# Designing a minibinder against adenine phosphoribosyltransferase

A tyrosine on a loop, flanked by a glutamate and a glycine, is the landmark of this site on adenine phosphoribosyltransferase from Nocardioides sp. Facing it is a helical minibinder of 93 residues.

Target sequence: MTLPGPEAPGLSEALALIADVPDFPQPGILFKDITPLLAEHAALEAVVAALAAPGRDQTGAPVVDKVLGMESRGFILGAPVALALGVGFVPVRKAGKLPRATYAVSYALEYGEATLEVHQDALEPGDRVLLVDDVLATGGTARATIDLVEKCGASVHAVAILMELGFLPGREALGTVPLTTLLTV

Starting binder: MKKLTKKKKKEAQKYMKEAHDEFLKENPGLLEDDPGDNYIDDVNKMFDYMRKYLKKFGINLDDISYEDLREIFLNDPKLKLIPVAAYLFFLSR

This is the structural model for those sequences.
């Protein structure tokens, strides 16, 4: 029998810090502000641990070689997750923002297209990647990032997302790639 | 603010769909499928366009209740890209 110690905020308590701001920036929009969560060390730690978990085996050992985050909000959670796993962090950015040679993929929007880039030397063939982001909406950006990683000869082990928009088909867009989401709205 | 009748909700939804489609056509790449760093600015531009469009048909978007707007947005495959997404503090342009 183990004695209970002082509890740090659990994941549910951390997620409860996300503030609802109705009618922002416009009528009919419910803005989810995660900055109160980010500002509380114990809450940020709990979220980072939960996002890191798909990158570990059952013994707690890392099973990924890199964490990727997408421009630019994915950097905020992605870098701490990489640190928690003891691996490097690699940013994925929109075209024209990285200063050295890149691999790129383009994907269609309803009107127009977008292009994502990663440095050519950021991933090694056979690298296993954990993809981290704050929001999963339609899944187009995450799908394109998975394709970009594969173009590098690496693979996406899992995708870890803070908030999934359940009224959109983002989960389906990721196909068979394992997906962990901490909150569905 | 007043709750809309079923007929008025369909009318508002029709014109909001038209305005949204026209905005996206004229502003390619301005709104992404997932929310980007410029979400607030992009949404403000889209709503400015939508308000002007709806005025031509006697509809004031700002008079529609929160609940009616959410229903209108979420019941359309394209308009449901407008509602709530999680946003962090925006650090870059």
């Amino acid at each position: 029998m183990t004695l209970p110690g002082p509890e740090a905020p659990g994941l549910s308590e951390a997620l409860a810090l996300i503030a609802d701001v109705p009618d922002f920036p416009q009528p009919g929009i419910l803005f989810k502000d995660i900055t109160p969560l980010l500002a509380e060390h114990a809450a940020l730690e709990a979220v980072v641990a939960a996002l890191a978990a798909p990158g570990r085996d059952q013994t707690g050992a890392p099973v990924v070689d890199k964490v990727l985050g997408m421009e630019s909000r994915g950097f905020i959670l992605g870098a701490p997750v990489a640190l928690a796993l003891g691996v490097g962090f690699v940013p994925v950015r929109k075209a024209g923002k990285l200063p050295r040679a890149t691999y790129a993929v383009s994907y269609a929007l309803e009107y127009g297209e977008a292009t994502l880039e990663v440095h050519q030397d950021a991933l090694e063939p056979g690298d296993r990647v954990l993809l981290v982001d704050d929001v999963l909406a339609t899944g187009g950006t995450a799908r394109a990032t998975i394709d970009l990683v594969e173009k590098c000869g690496a693979s996406v082990h899992a995708v870890a997302i803070l908030m999934e928009l359940g009224f959109l088909p983002g989960r389906e867009a990721l196909g068979t790639v394992p997906l962990t989401t901490l909150l569905t709205v | 603010m007043k709750k809309l009748t079923k007929k008025k909700k369909k009318e508002a939804q029709k014109y909001m769909k038209e305005a949204h489609d026209e905005f996206l056509k004229e502003n390619p790449g301005l709104l992404e499928d997932d929310p980007g760093d410029n979400y607030i600015d992009d949404v403000n531009k889209m709503f400015d366009y939508m308000r002007k469009y709806l005025k031509k048909f006697g509809i004031n978007l700002d008079d529609i209740s929160y609940e009616d707007l959410r229903e209108i947005f979420l019941n359309d495959p394209k308009l449901k890209l407008i509602p709530v997404a999680a946003y962090l503090f925006f650090l870059s342009r």

Every structure here, and every gain, loss or tie, is computed rather than measured. Each variant makes substitutions in the reference, the best binder so far, and they carry forward only if that variant becomes the new reference.

## Variant 1

Do L69→R, F73→Y and R93→K improve recognition of the target?

No, predicted recognition worsens. In the binder's third helix, L69 rests against target P27 and G28, and F73 against G28. The new arginine trades that packing for a hydrogen bond to the P27 backbone, while the tyrosine finds no lasting partner. Binder position 93 has none before or after. Lost nonpolar cover over this target loop may be the cost, though no substitution is isolated.

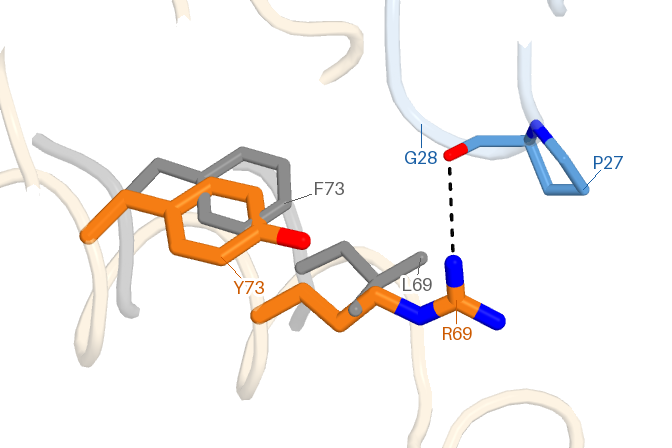
L69→R and F73→Y beside target P27 and G28, with old side chains gray, new ones orange and target residues blue. Here and below, any dashes link polar atoms that lie close in one sampled model; the text follows the consensus of the predictions, so the two can differ.

## Variant 2

What would you expect from A85→I?

Expect roughly unchanged binding. The alanine, in the fourth helix, only grazes target L30, F31, K32 and L165. Isoleucine grazes the first three, so its extra bulk appears to add no useful packing.

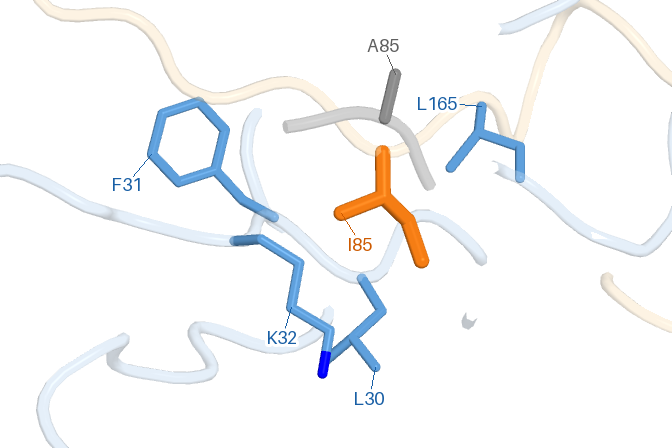
A85→I near target L30, F31, K32 and L165.

## Variant 3

Do R70→Q, V84→A and F90→S raise, lower or preserve binding?

They raise predicted binding, and this variant becomes the reference. In the third helix, packing of R70 against target G28 gives way to a hydrogen bond from glutamine to that residue's backbone. In the fourth, A84 settles against target F167, which valine only brushed. Binder S90 lightly meets target K32 and R73, whereas phenylalanine had no stable contact. A closer fit or the removal of an idle hydrophobic ring could help, but the three effects cannot be separated.

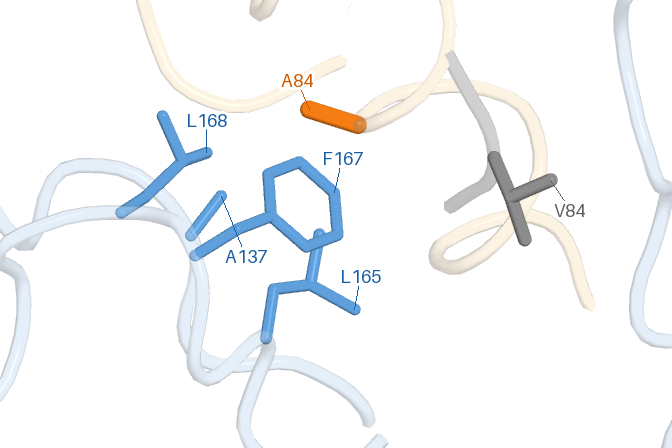
V84→A near target L165, F167 and L168, with the old binder laid onto the new pose.

## Variant 4

True or false: would D34→L, A86→K and L91→Q boost affinity?

False; predicted affinity falls sharply. Binder loop residue D34 hydrogen-bonds to target T138 and the backbone of T138 and T141. Leucine's side chain cannot make these bonds and merely skims T141. K86 loses the alanine's packing on target I29 and its backbone bond with K32, while Q91 lies on target L30 instead of T35, L38 and I76. Losing the aspartate's network is a plausible cause, though the other substitutions may share the blame.

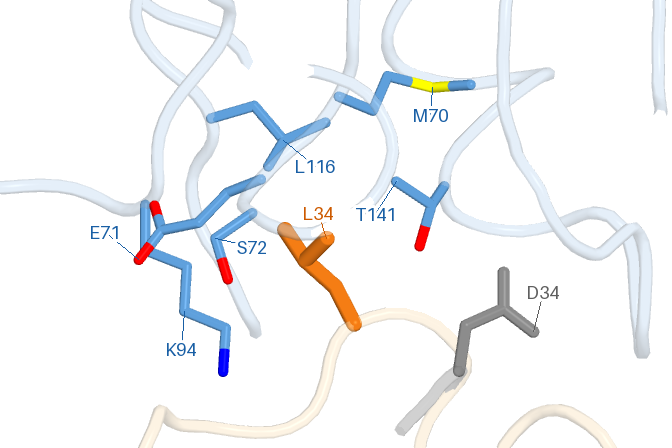
D34→L near target E71, S72, K94 and T141, with the old binder laid onto the new pose.

## Variant 5

What happens to binding when the binder carries L91→Y?

It is predicted to stay level. Leucine, in the binder's tail, lies against target T35, L38 and I76, and tyrosine keeps no persistent contact. Those leucine contacts therefore seem to contribute little.

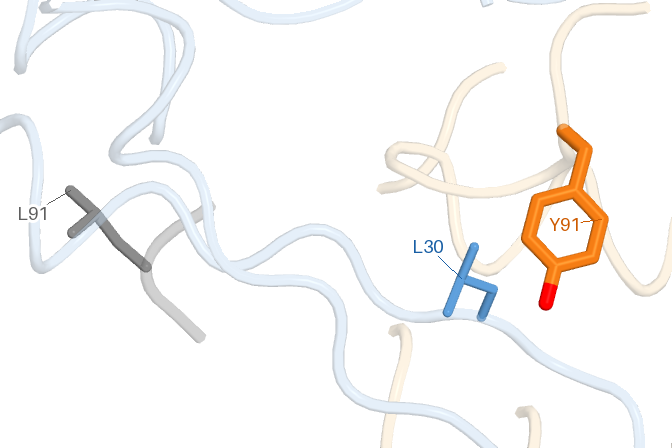
L91→Y with target L30, the old binder laid onto the new pose.

## Variant 6

What is the verdict on F47→Y?

Beneficial, by prediction, and this variant becomes the reference. In the second helix, tyrosine keeps the phenylalanine's packing against target Q26, P27 and I29 and adds a hydrogen bond to the P27 backbone. The gain probably comes from satisfying a backbone carbonyl without giving up the ring's fit. Binder E32, D33 and D34 also gain hydrogen bonds, which may contribute.

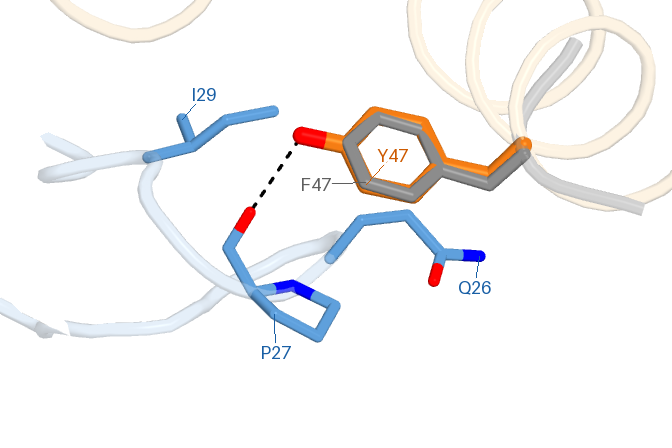
F47→Y beside target Q26, P27 and I29.

## Variant 7

Do L24→H, L74→K and L88→K confer better recognition?

No, modelled recognition worsens. H24, in the first helix, still lies against target Y111, but binder D21 and K25 stop packing there. K74, in the third helix, loses the leucine's contact with target F167. In the tail, K88 keeps target V135 and adds A137 and a backbone bond to R73. Each substitution puts a polar group where leucine met a largely nonpolar partner, so any could be costly.

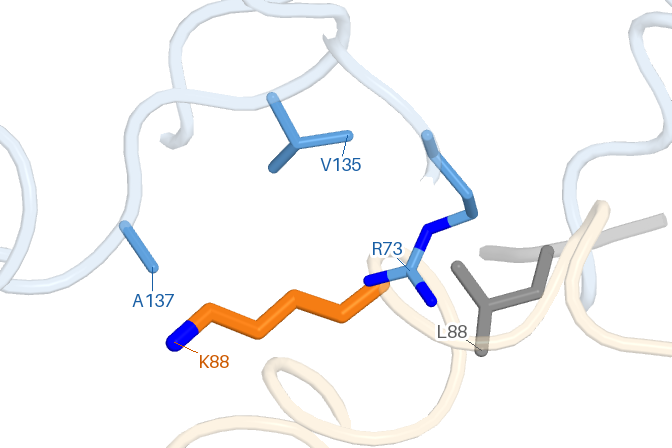
L88→K near target R73, V135 and A137, with the old binder laid onto the new pose.

## Variant 8

What would you expect if K25→N, P28→A and L81→H were applied?

Expect much weaker binding. Binder K25, in the first helix, and P28, in the following loop, both press on target Y111, which their smaller replacements hardly reach. In the fourth helix, L81 packs against target L168, whereas histidine only brushes F167, L168 and P169. The binder also shifts on the target, perhaps because two separate patches loosen at once.

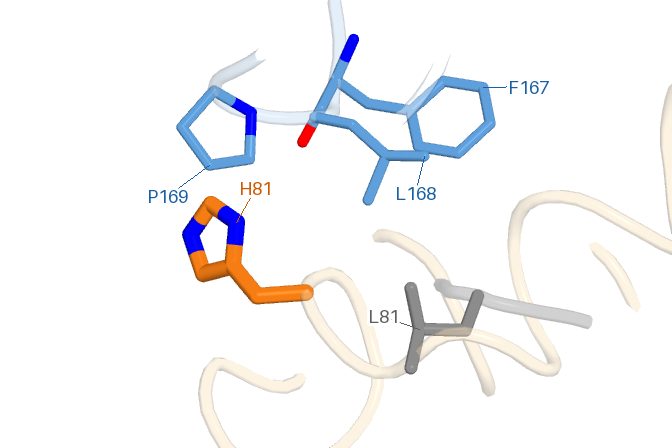
L81→H near target F167, L168 and P169, with the old binder laid onto the new pose.

## Variant 9

Does L88→K alone raise, lower or preserve binding?

It lowers predicted binding. Lysine retains the contact with target V135 and bonds through its backbone to target R73. Elsewhere, binder D33 gains hydrogen bonds, while E32 loses its hold on target E110 and Y111. The local contacts do not explain the decline, although placing a charge beside a valine may carry a penalty.

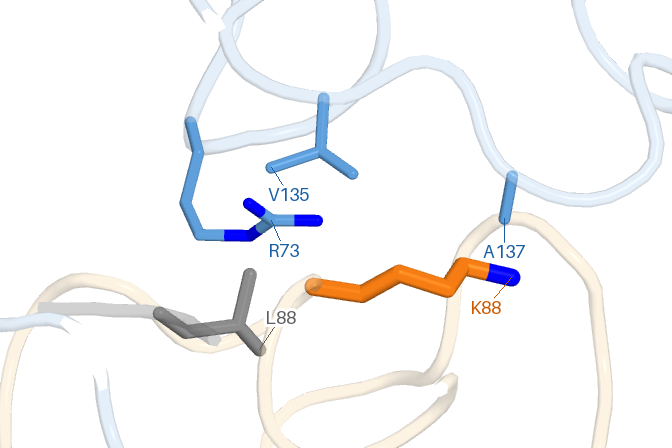
L88→K beside target R73, V135 and A137, with the old binder laid onto the new pose.

## Variant 10

True or false: would D21→E, G29→A and L81→A increase affinity?

False; computed affinity goes down. In the first helix, E21 keeps the aspartate's packing and hydrogen bond with target Y111 and avoids its close approach to the like-charged target E110. In the loop, A29 loses the glycine's faint contact with target L109 and G112, and A81 no longer reaches target L168. Any relief of repulsion appears outweighed.

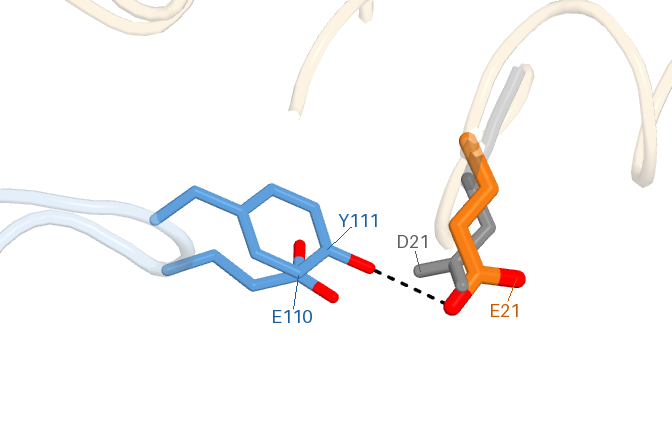
D21→E beside target E110 and Y111.

## Variant 11

What happens to binding with L24→H alone?

It is predicted to deteriorate. Histidine sits against target Y111 as leucine did, but binder D21 stops packing on that ring, as in variant 7. A nonpolar leucine may support the cluster around the tyrosine better than a flat, polar histidine.

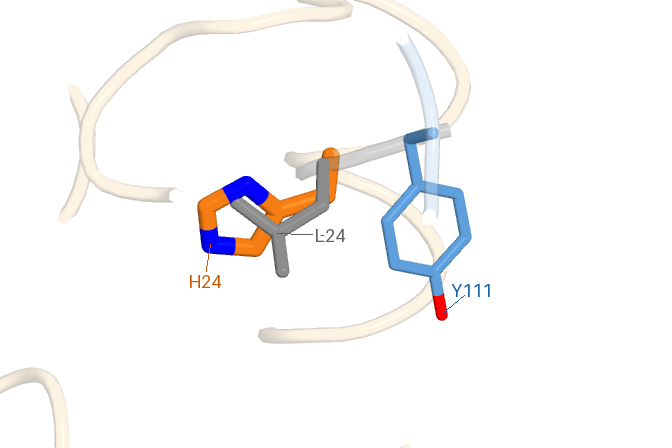
L24→H beside target Y111.

## Variant 12

What is the verdict on P35→I, L74→H and I82→A?

Detrimental, by prediction. The backbone of binder loop residue P35 hydrogen-bonds to target R73; isoleucine drops that bond and lies against target K94 and T141. H74 keeps contact with target F167, while A82, in the fourth helix, retains only a trace of the isoleucine's packing on target I29. A less rigid loop or thinner packing could each be responsible.

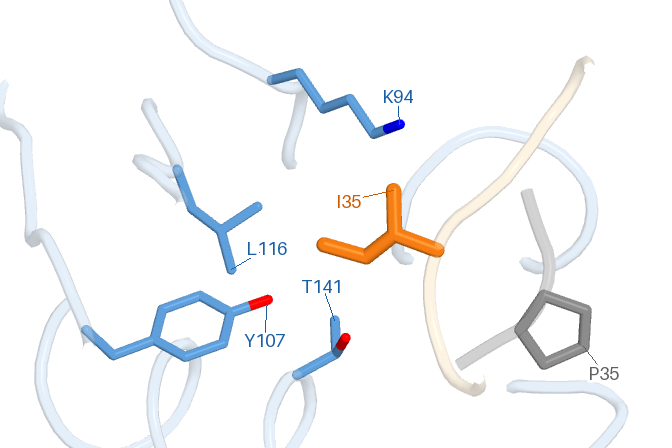
P35→I near target K94, Y107 and T141, with the old binder laid onto the new pose.

## Variant 13

Does L81→A by itself improve recognition?

No, predicted recognition worsens. Alanine is too short to replace the leucine against target L168, and binder E32 and D33 lose some contacts too. This suggests that the leucine pairing matters, and that its loss contributes to the declines in variants 8 and 10.

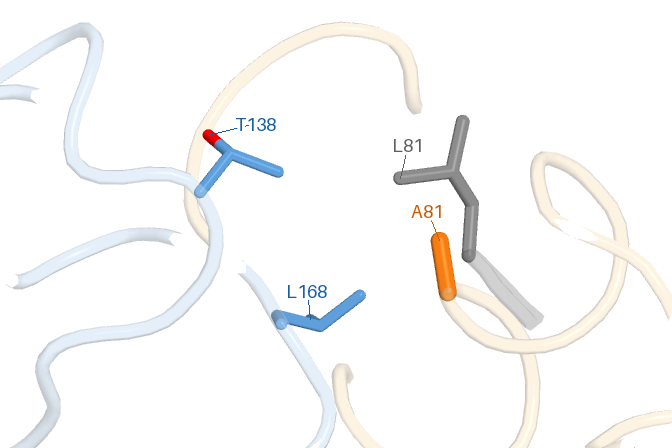
L81→A with target T138 and L168.

## Variant 14

What would you expect from D37→N, R51→N and L74→K?

Expect far weaker binding. Binder loop residue D37 hydrogen-bonds to the side chain and backbone of target S72, despite the nearby negative charge of target E71. Asparagine removes that repulsion but loses the bonds. In the second helix, N51 loses the arginine's hydrogen bond to target Q26, and K74 again leaves target F167. Three attachments go together, so their shares are unknown.

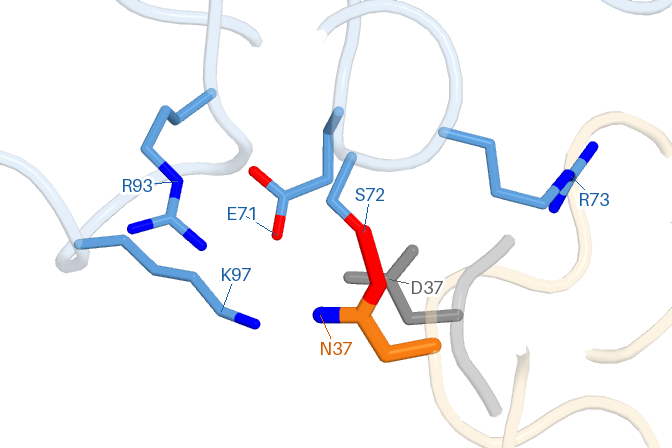
D37→N near target E71, S72, R73 and K97.

## Variant 15

Do Y47→F, L74→M and Y87→Q raise, lower or preserve binding?

They lower modelled binding. F47 keeps the ring packing but gives up the hydrogen bond to the backbone of target P27. M74 stays on target F167. In the tail, Q87 rests on target L165, where tyrosine only grazed target K32 and V135. Undoing variant 6 is a likely contributor, though it is not isolated here.

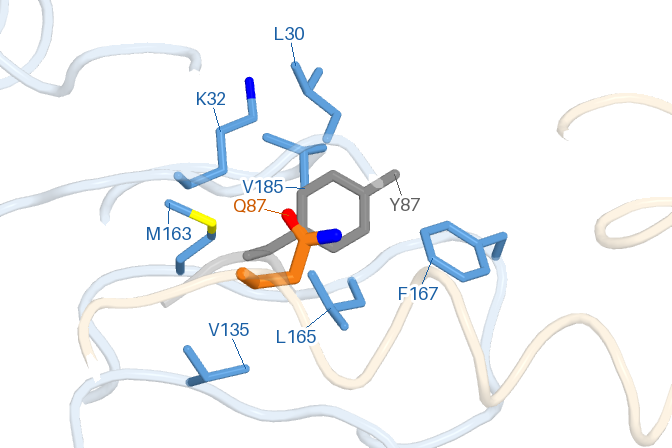
Y87→Q near target K32, V135 and L165.

## Variant 16

True or false: would F89→A boost affinity?

False; predicted affinity stays about level. The tail phenylalanine lies against target I34 and I76, while alanine just brushes target T35. As in variant 5, hydrophobic contacts near the binder's end appear dispensable.

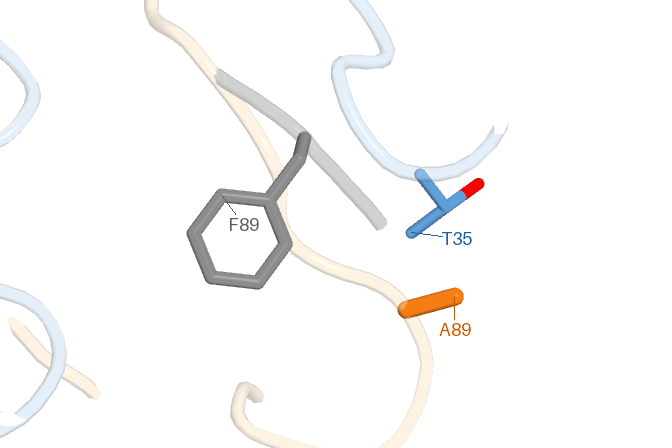
F89→A near target T35, with the old binder laid onto the new pose.

## Which design comes out best?

Variant 6, carrying F47→Y, R70→Q, V84→A and F90→S, is predicted to be far better than the starting binder, and its interface is modelled with confidence.

Final binder: MKKLTKKKKKEAQKYMKEAHDEFLKENPGLLEDDPGDNYIDDVNKMYDYMRKYLKKFGINLDDISYEDLQEIFLNDPKLKLIPAAAYLFSLSR

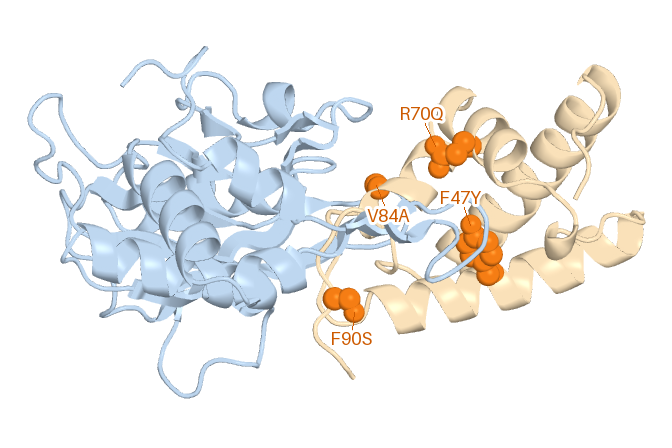
The final complex, with the target pale blue, the binder pale orange and side chains that differ from the start as orange spheres.

## What does this target want from a binder?

The clearest evidence comes from single substitutions. The predictions favor tyrosine at binder position 47, packing on target Q26, P27 and I29 while bonding to the P27 backbone. They also favor leucine at 24 against target Y111, at 81 against L168 and at 88 against V135.

Combined substitutions give more tentative guidance. They favor aspartates at binder positions 34 and 37, bonding to the target's T138 loop and S72, with proline at 35 and arginine at 51. They also support keeping binder K25 and P28 on target Y111 and hydrophobic side chains at 69, 73, 74 and 82. Binder Q70, A84 and S90 are favored as a set, while positions 85, 89 and 91 tolerate the single substitutions tried.

The predictions disfavor shrinking the key leucines or making them polar, and giving up hydrogen bonds at the binder's acidic loop. They favor adding a hydrogen bond where the existing packing can stay intact.